The target is a nuclear transport factor 2 family protein from a Planococcus species.

Target sequence: MAIMKTRDFFEQVNQAFLDNDTSFIKENVTEDVVWTMAGEGVIRGKTAFVEFMEKMGMGDDRDGTLTIDNIITEGPQTAVIGKMTGTMEGTMKTYLYCDIYLLDEQQNGKIKELTSFVTEMKE

Starting nanobody, numbered sequentially along the chain: QVQLVESGGGLVQPGGSLRLSCAASGFTFSDYYMSWVRQAPGEGFEWVSSISKDGKRDDGDSAKGRFTTSRDDAKNTLYLQMSNLQPEDTGVYYCATPLSKGSGGNLTSWGQGTQVTVSS

Predicted starting complex, target first:
Amino acid sequence: MAIMKTRDFFEQVNQAFLDNDTSFIKENVTEDVVWTMAGEGVIRGKTAFVEFMEKMGMGDDRDGTLTIDNIITEGPQTAVIGKMTGTMEGTMKTYLYCDIYLLDEQQNGKIKELTSFVTEMKE
Amino acid sequence: QVQLVESGGGLVQPGGSLRLSCAASGFTFSDYYMSWVRQAPGEGFEWVSSISKDGKRDDGDSAKGRFTTSRDDAKNTLYLQMSNLQPEDTGVYYCATPLSKGSGGNLTSWGQGTQVTVSS
Repeated sequence: MAIMKTRDFFEQVNQAFLDNDTSFIKENVTEDVVWTMAGEGVIRGKTAFVEFMEKMGMGDDRDGTLTIDNIITEGPQTAVIGKMTGTMEGTMKTYLYCDIYLLDEQQNGKIKELTSFVTEMKE
Repeated sequence: QVQLVESGGGLVQPGGSLRLSCAASGFTFSDYYMSWVRQAPGEGFEWVSSISKDGKRDDGDSAKGRFTTSRDDAKNTLYLQMSNLQPEDTGVYYCATPLSKGSGGNLTSWGQGTQVTVSS
């Protein structure tokens, strides 16, 4: 029986990234998780994933949002598509993102792979 | 546009020293937390060290006692002084900054990297 995750789960994942909530991530990724930041690089393993979030996920005082526009699921893979905003140098910027999750059914739907695509919207 | 350009890598013998530089442009460098990240051949990213806008350092276990991160805000430049280099330190070294709150580093700007090779 396939493990399905709801929109609420992906909202929680997004909130964890926004808040640097490493406890939520520790509970919801596999030990051998792989996080690919498309065009940037790859993080391998839960320990490195959590450390990267903790050390590289620092924001400044800028407000931001992270919303879901659509979710597309085929088998164990889910693409979460949406927008994020943030203020940079006094200007609010909007980014399109697509986060593709591969869930590990044998580990109760823990995240085994995450591939992130992010691009800035102009105008 | 944000640009980060690393330099100063090269081939050194074990026990040697290197000083890496990261030239930054396209943003107010003095307002940003800056990091060094490395990637050994066939491996994923490993966080090396970070430095706050106030100059407070946070060093990873691989860097403690051997590497010193510093910044020169007047020159928009981040530095990594490496000493007592060992073969395990071989990899590409990247300069990075988290430009805005986002998905735990998804809004991180990266340089192209500079190669450090420690070999006899």

All structures and binding effects described here are computed, and none has been measured.

The first variant of the nanobody, p.Pro98Asp + p.Gly104Pro, is predicted to be neutral, so the starting design is kept. Both changes lie in CDR3. Like the proline it replaces, Asp98 only grazes the target around Met56 and Met58. Pro104 rests against target Phe17 but lacks the backbone hydrogen bond that glycine makes there, so one contact appears to be traded for another.

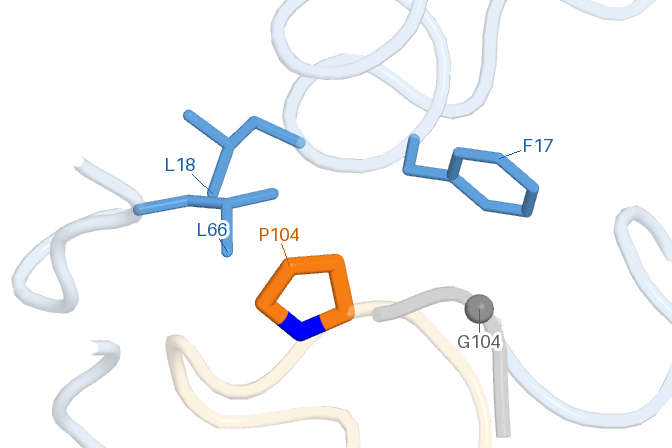
The p.Gly104Pro change near target Phe17, Leu18 and Leu66, with the old binder laid onto the new pose, the old residue gray, the new one orange and the target's residues blue. Each close-up shows one of several predicted models, with close polar atoms joined by dashes; the text counts only contacts that most of the models share.

In CDR1, p.Phe27Asn ranks about level with the starting design and is not kept. The phenylalanine only brushes target Met88 and Glu89, which suggests that its ring contributes little. Binder Thr28 loses its hydrogen bonds to target Glu89, while binder Tyr33 and Lys101 gain bonds to the target backbone, perhaps in compensation.

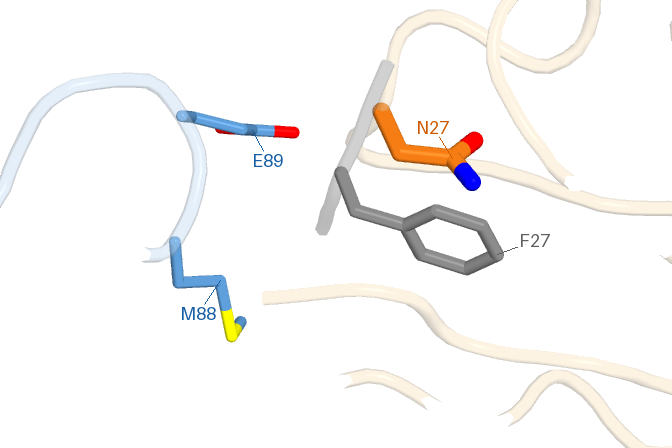
The p.Phe27Asn change beside target Met88 and Glu89.

The variant p.Ser35Gly + p.Asn106Tyr comes out far behind in the prediction. In CDR3, Tyr106 replaces faint contacts with a hydrogen bond to target Asp99 and broad packing that includes target Phe17, Leu66 and Met84. In CDR1, however, glycine gives up the serine's contact with target Met56, and binder framework residues Val37 and Phe45 also lose contacts. Either change could be responsible, and a well-packed new side chain clearly does not guarantee a better design.

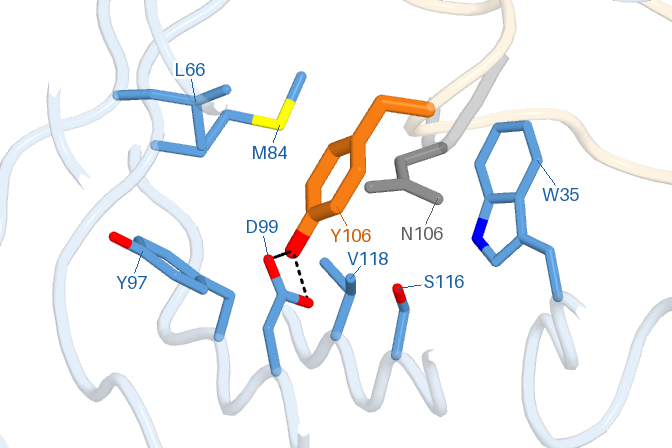
The p.Asn106Tyr change among target Leu66, Met84, Tyr97 and Asp99.

The pair p.Ser35Asp + p.Gly105Asp is computed to be strongly unfavorable. The complex cannot be placed reliably, so there are no new contacts to interpret. Beforehand, Ser35 lies against target Met56, and Gly105 in CDR3 has no stable partner. Burying a carboxylate near nonpolar side chains is generally costly, but that explanation is only a guess here.

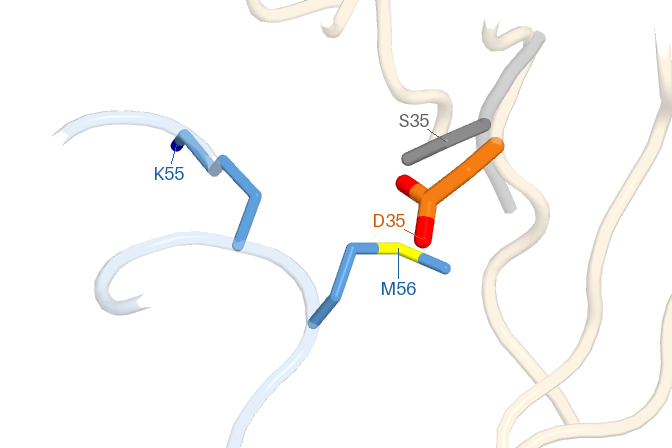
The p.Ser35Asp change with target Lys55 and Met56.

The CDR3 change p.Ser100Phe is predicted to be beneficial and gives the best design so far. Serine hardly reaches target Gly86 and Thr87, whereas phenylalanine lies against Gly86 and Tyr95. A glycine in a strand leaves open surface that a larger side chain can cover, which probably explains the gain. Binder Pro98 also settles against target Met56, and binder Tyr33 bonds to the backbone of target Lys55.

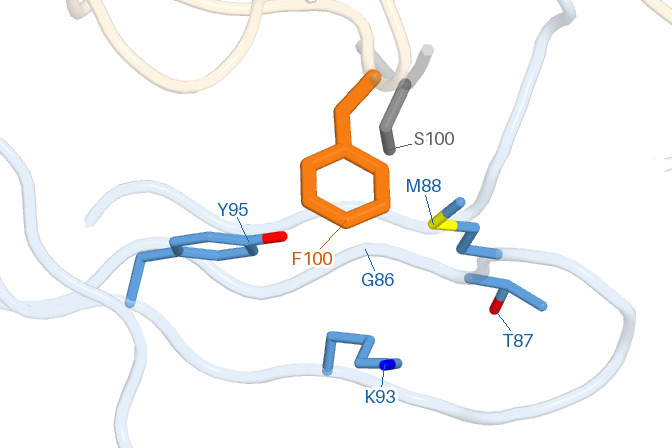
The p.Ser100Phe change near target Gly86, Thr87 and Tyr95.

Built on that design, p.Phe100His + p.Asn106Arg ranks higher, and both changes are carried forward. His100 exchanges the phenylalanine's contacts for packing against target Met84 and hydrogen bonds to the target backbone at Thr65 and Thr85. Where Asn106 only skims target Val118, Arg106 runs along target Trp35, Met84 and Ser116 and forms a salt bridge with target Asp99. A long side chain with a positive tip seems well suited to a largely nonpolar site containing an acid, although the two changes cannot be credited separately.

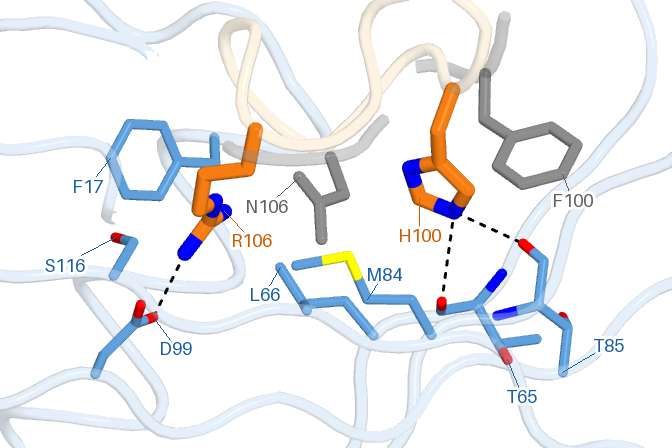
The p.Phe100His + p.Asn106Arg changes with target Thr65, Met84, Thr85 and Asp99.

Also in CDR3, p.Gly102Val + p.Gly105Trp is predicted to be harmful. Val102 makes firmer contact than glycine, meeting target Gly64 and Thr85. Trp105 reaches target Trp35 and Phe52, but the backbone hydrogen bond that Gly105 now makes with target Met56 disappears. So do the hydrogen bonds of binder His100 and a salt bridge from binder Lys53 to target Asp61. The added bulk may shift the way the loop sits.

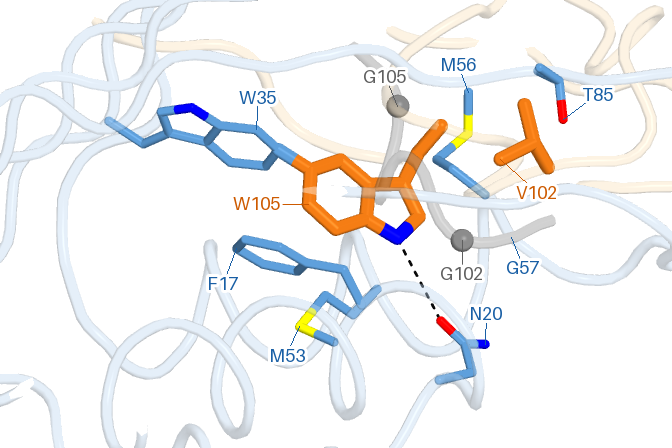
The p.Gly102Val + p.Gly105Trp changes near target Trp35, Met56 and Thr85.

With p.Ser35Asn + p.Asp58Tyr, the nanobody ranks lower than the best design so far. Asn35 still touches target Met56, though binder Val37 and Gly105 lose their hold on that residue. In CDR2, Tyr58 leans on target Met58 and gives up the aspartate's salt bridge with target Lys55. Losing that charge pair is a plausible cost, as is crowding around the target's Met56.

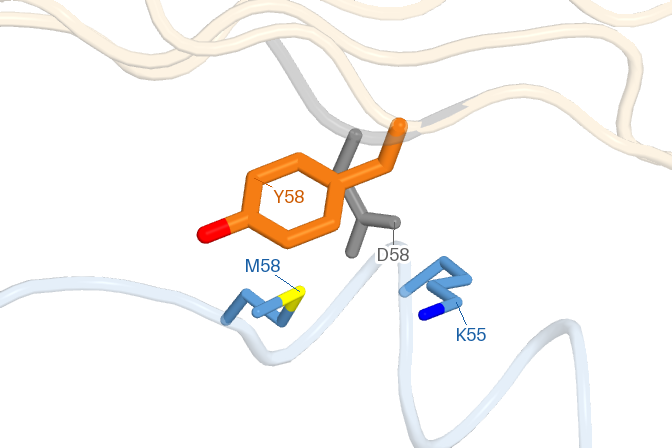
The p.Asp58Tyr change beside target Lys55 and Met58.

The CDR1 variant p.Asp31Ser + p.Tyr33Phe is predicted to be harmless, but it brings no gain and is set aside. Position 31 goes from no stable contact to a glancing one with target Asp60. Phe33 keeps the ring's contact with target Met58 but has no hydroxyl to bond to the backbone of target Lys55. The bond from binder Gly105 to target Met56 also goes, so neither bond appears essential here.

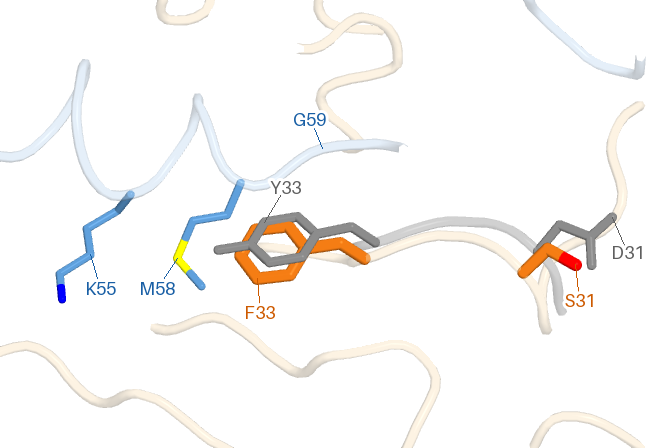
The p.Asp31Ser + p.Tyr33Phe changes with target Lys55, Met58 and Gly59.

In CDR3, p.Leu99Lys comes out even in the prediction, and leucine stays. Both side chains rest against target Met88. The hydrocarbon stem of lysine can probably stand in for leucine while its charge remains in water.

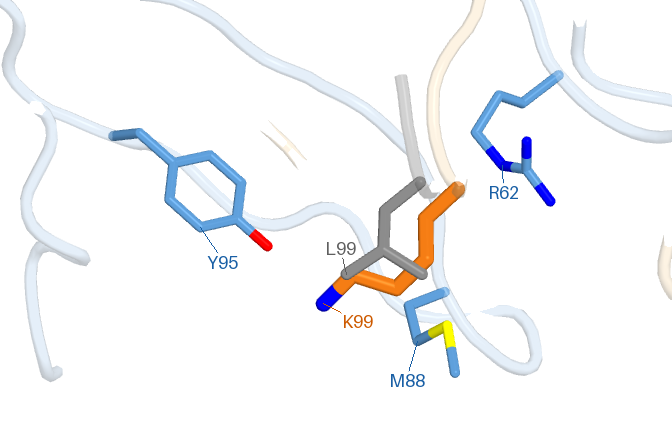
The p.Leu99Lys change near target Arg62, Met88 and Tyr95.

One position along, p.His100Leu is computed to be neutral, so histidine is retained. Leucine cannot make the histidine's hydrogen bonds, but it fits against target Gly64, Met84, Thr85 and Gly86, and binder Gly102 gains a backbone bond to target Gly57. This patch seems to accept either polar or nonpolar contact from a side chain large enough to reach it.

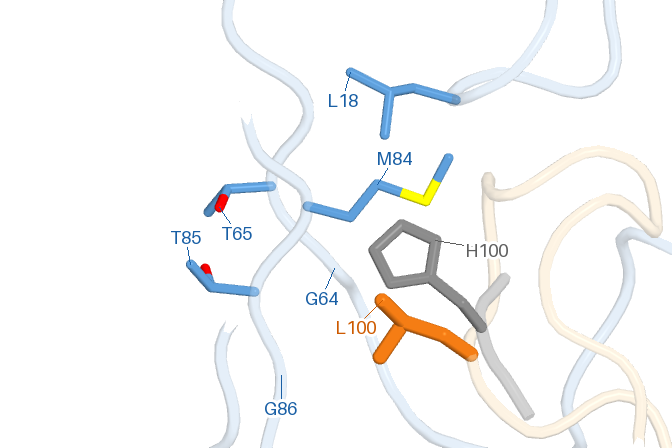
The p.His100Leu change among target Gly64, Met84, Thr85 and Gly86.

The variant p.Thr28Tyr + p.Ala96Arg is predicted to be strongly deleterious. In CDR1, Tyr28 keeps the backbone hydrogen bond to target Glu89 but replaces the threonine's side-chain bond with packing. At the base of CDR3, where alanine scarcely meets target Met56, Arg96 presses on target Phe52 and Met56. Binder Tyr32 lets go of target Glu89, and binder Phe45 of target Phe52. A bulky charge in this nonpolar patch is a likely cause, though the CDR1 change may contribute.

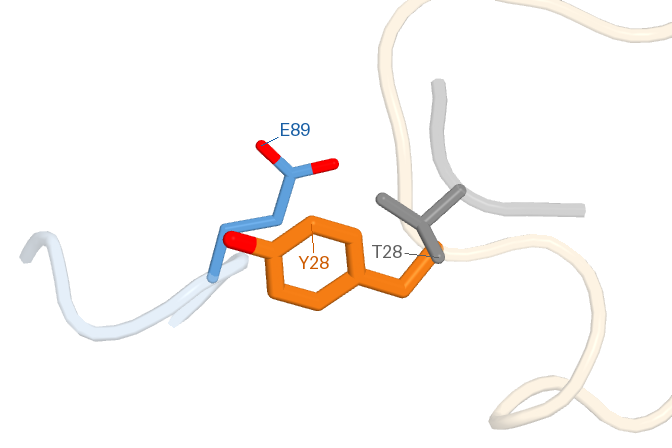
The p.Thr28Tyr change beside target Glu89.

Combining p.Tyr32Pro + p.Lys101Arg gives a design that ranks lower. In CDR1, Tyr32 lies against target Glu89 and hydrogen bonds to both its side chain and its backbone, and proline keeps none of this. In CDR3, Arg101 is as loosely engaged as the lysine, skirting the target loop around Gly59. The lost tyrosine contacts offer the simplest explanation, and proline may also distort CDR1.

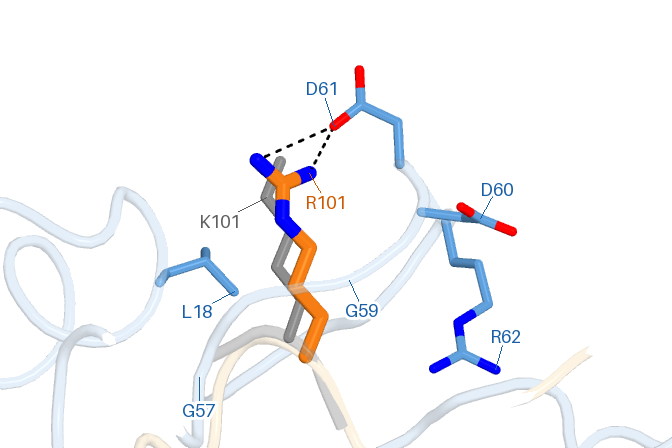
The p.Lys101Arg change near target Gly57, Gly59, Asp60 and Arg62.

The CDR3 pair p.Gly104Phe + p.Gly105Leu is computed to be unfavorable. Gly104 sits lightly among target residues including Phe17, Trp35 and Met53, yet Phe104 finds no lasting contact. Leu105 meets target Trp35, Met37, Phe52 and Met56 but loses the glycine's backbone bond. The binder's His100 hydrogen bonds and Lys53 salt bridge vanish, as in the Trp105 variant, again suggesting that bulk here unseats the loop.

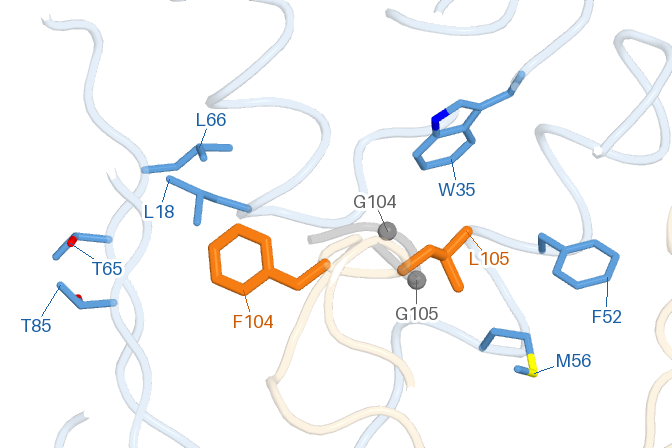
The p.Gly104Phe + p.Gly105Leu changes with target Trp35, Phe52 and Met56.

The CDR3 pair p.His100Phe + p.Ser103Phe comes out ahead in the prediction and becomes the best design so far. Phe100 gives up the histidine's hydrogen bonds and spreads over target Arg62, Gly86, Thr87, Met88 and Tyr95. Phe103 keeps the serine's contact with target Met84 and adds Leu18, Gly64 and Thr65. New backbone hydrogen bonds also join binder Tyr33 to target Asp60 and binder Lys101 to target Arg62. The rings probably cover more of the target's strands while letting its neighboring loop settle against the binder, but their separate shares are unknown.

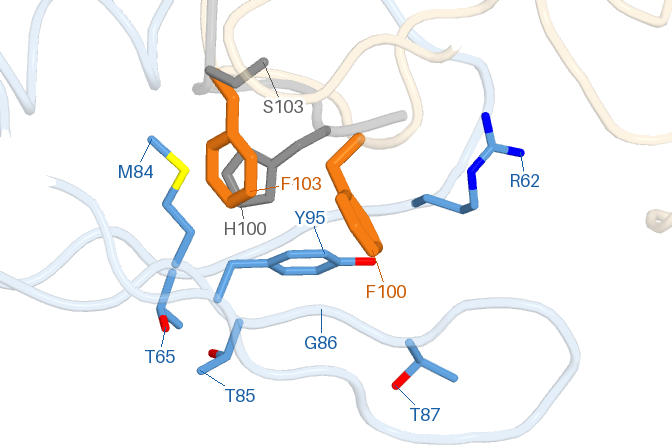
The p.His100Phe + p.Ser103Phe changes among target Arg62, Thr65, Met84 and Tyr95.

Against that design, p.Lys53Tyr + p.Gly105Phe is predicted to be deleterious. In CDR2, Lys53 bonds through its backbone to target Asp60 and pairs with target Asp61, whereas tyrosine only grazes Asp60. Phe105 nestles among target Trp35, Ile43, Phe52, Met53 and Met56, but the glycine's backbone bond is lost, as are some contacts of binder Tyr32 and Tyr33. Removing a positive charge beside an acidic loop and enlarging the glycine could both contribute.

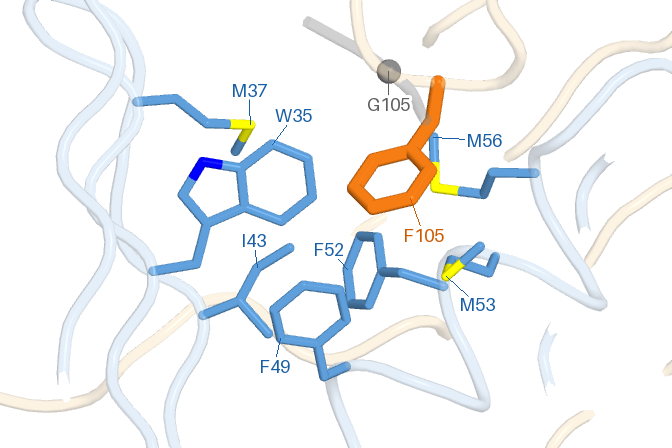
The p.Gly105Phe change among target Trp35, Ile43, Phe52 and Met56.

The variant p.Leu99Met + p.Gly105Glu comes out behind in the prediction. Met99 preserves the contact with target Met88 but loses the backbone bond that Leu99 now makes to target Arg62. Glu105 trades the glycine's backbone bond for a place among target Phe17, Trp35, Phe52 and Met56, probably a poor setting for a charge. Binder Tyr32 and Tyr33 also lose contacts with the target loop from Gly59 to Arg62.

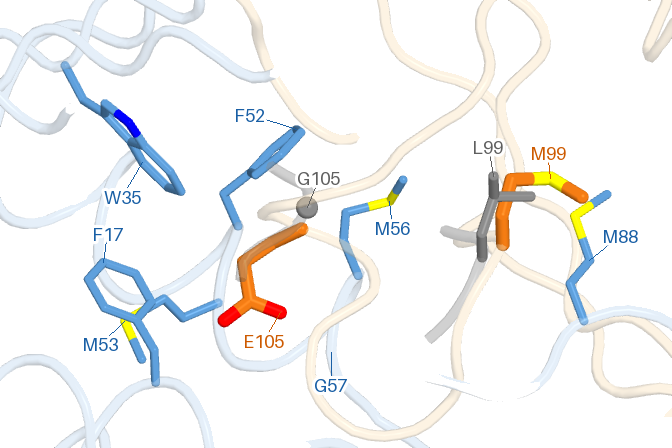
The p.Leu99Met + p.Gly105Glu changes with target Phe17, Trp35, Phe52 and Met88.

The best design overall carries p.Ser100Phe + p.Ser103Phe + p.Asn106Arg. It ranks far higher than the starting nanobody, and its interface is predicted with confidence.

Final sequence: QVQLVESGGGLVQPGGSLRLSCAASGFTFSDYYMSWVRQAPGEGFEWVSSISKDGKRDDGDSAKGRFTTSRDDAKNTLYLQMSNLQPEDTGVYYCATPLFKGFGGRLTSWGQGTQVTVSS

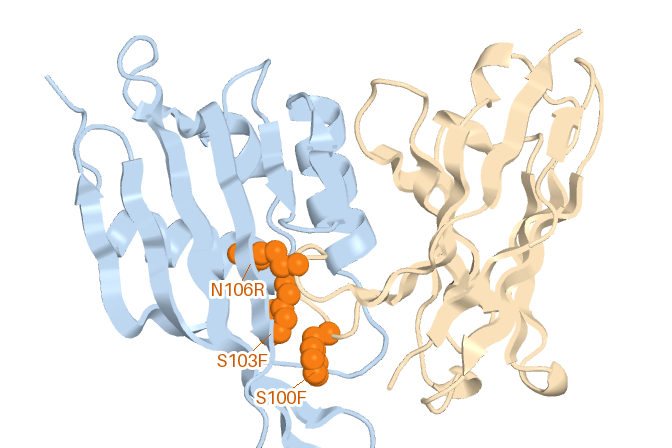
The whole final complex, with the target pale blue, the binder pale orange and the side chains that differ from the start shown as orange spheres.

Against this target, the predictions favor a CDR3 that combines large side chains with small, flexible residues. Binder position 100 does well with a side chain big enough to reach the strand around target Gly86, with phenylalanine outranking serine, and histidine and leucine about equal to each other. The best combination has phenylalanines at 100 and 103, and an arginine at 106 that passes target Trp35 and Met84 to pair with Asp99.

Around that loop, the favored design keeps binder Thr28 and Tyr32 as hydrogen-bond partners for target Glu89, a positive Lys53 facing target Asp61, and a negative Asp58 facing target Lys55. The binder's Val37, Phe45, Trp47 and Trp110 supply nonpolar framework surface for the target's Glu40 to Val42 strand and Glu51 to Met56 helix. There appears to be some freedom at binder positions 27, 31 and 99.

The predictions argue against replacing binder Ser35 or Gly105, and against a large charged residue at binder position 96, all of which lie near target Met56. Every variant with such a change ranks lower, although each also carries a second change. Bulk at binder positions 102 and 104 is suspect too, but is seen only alongside a change at 105. Near the target's Met56, the predictions favor keeping these binder residues small, even when a larger one would add contacts of its own.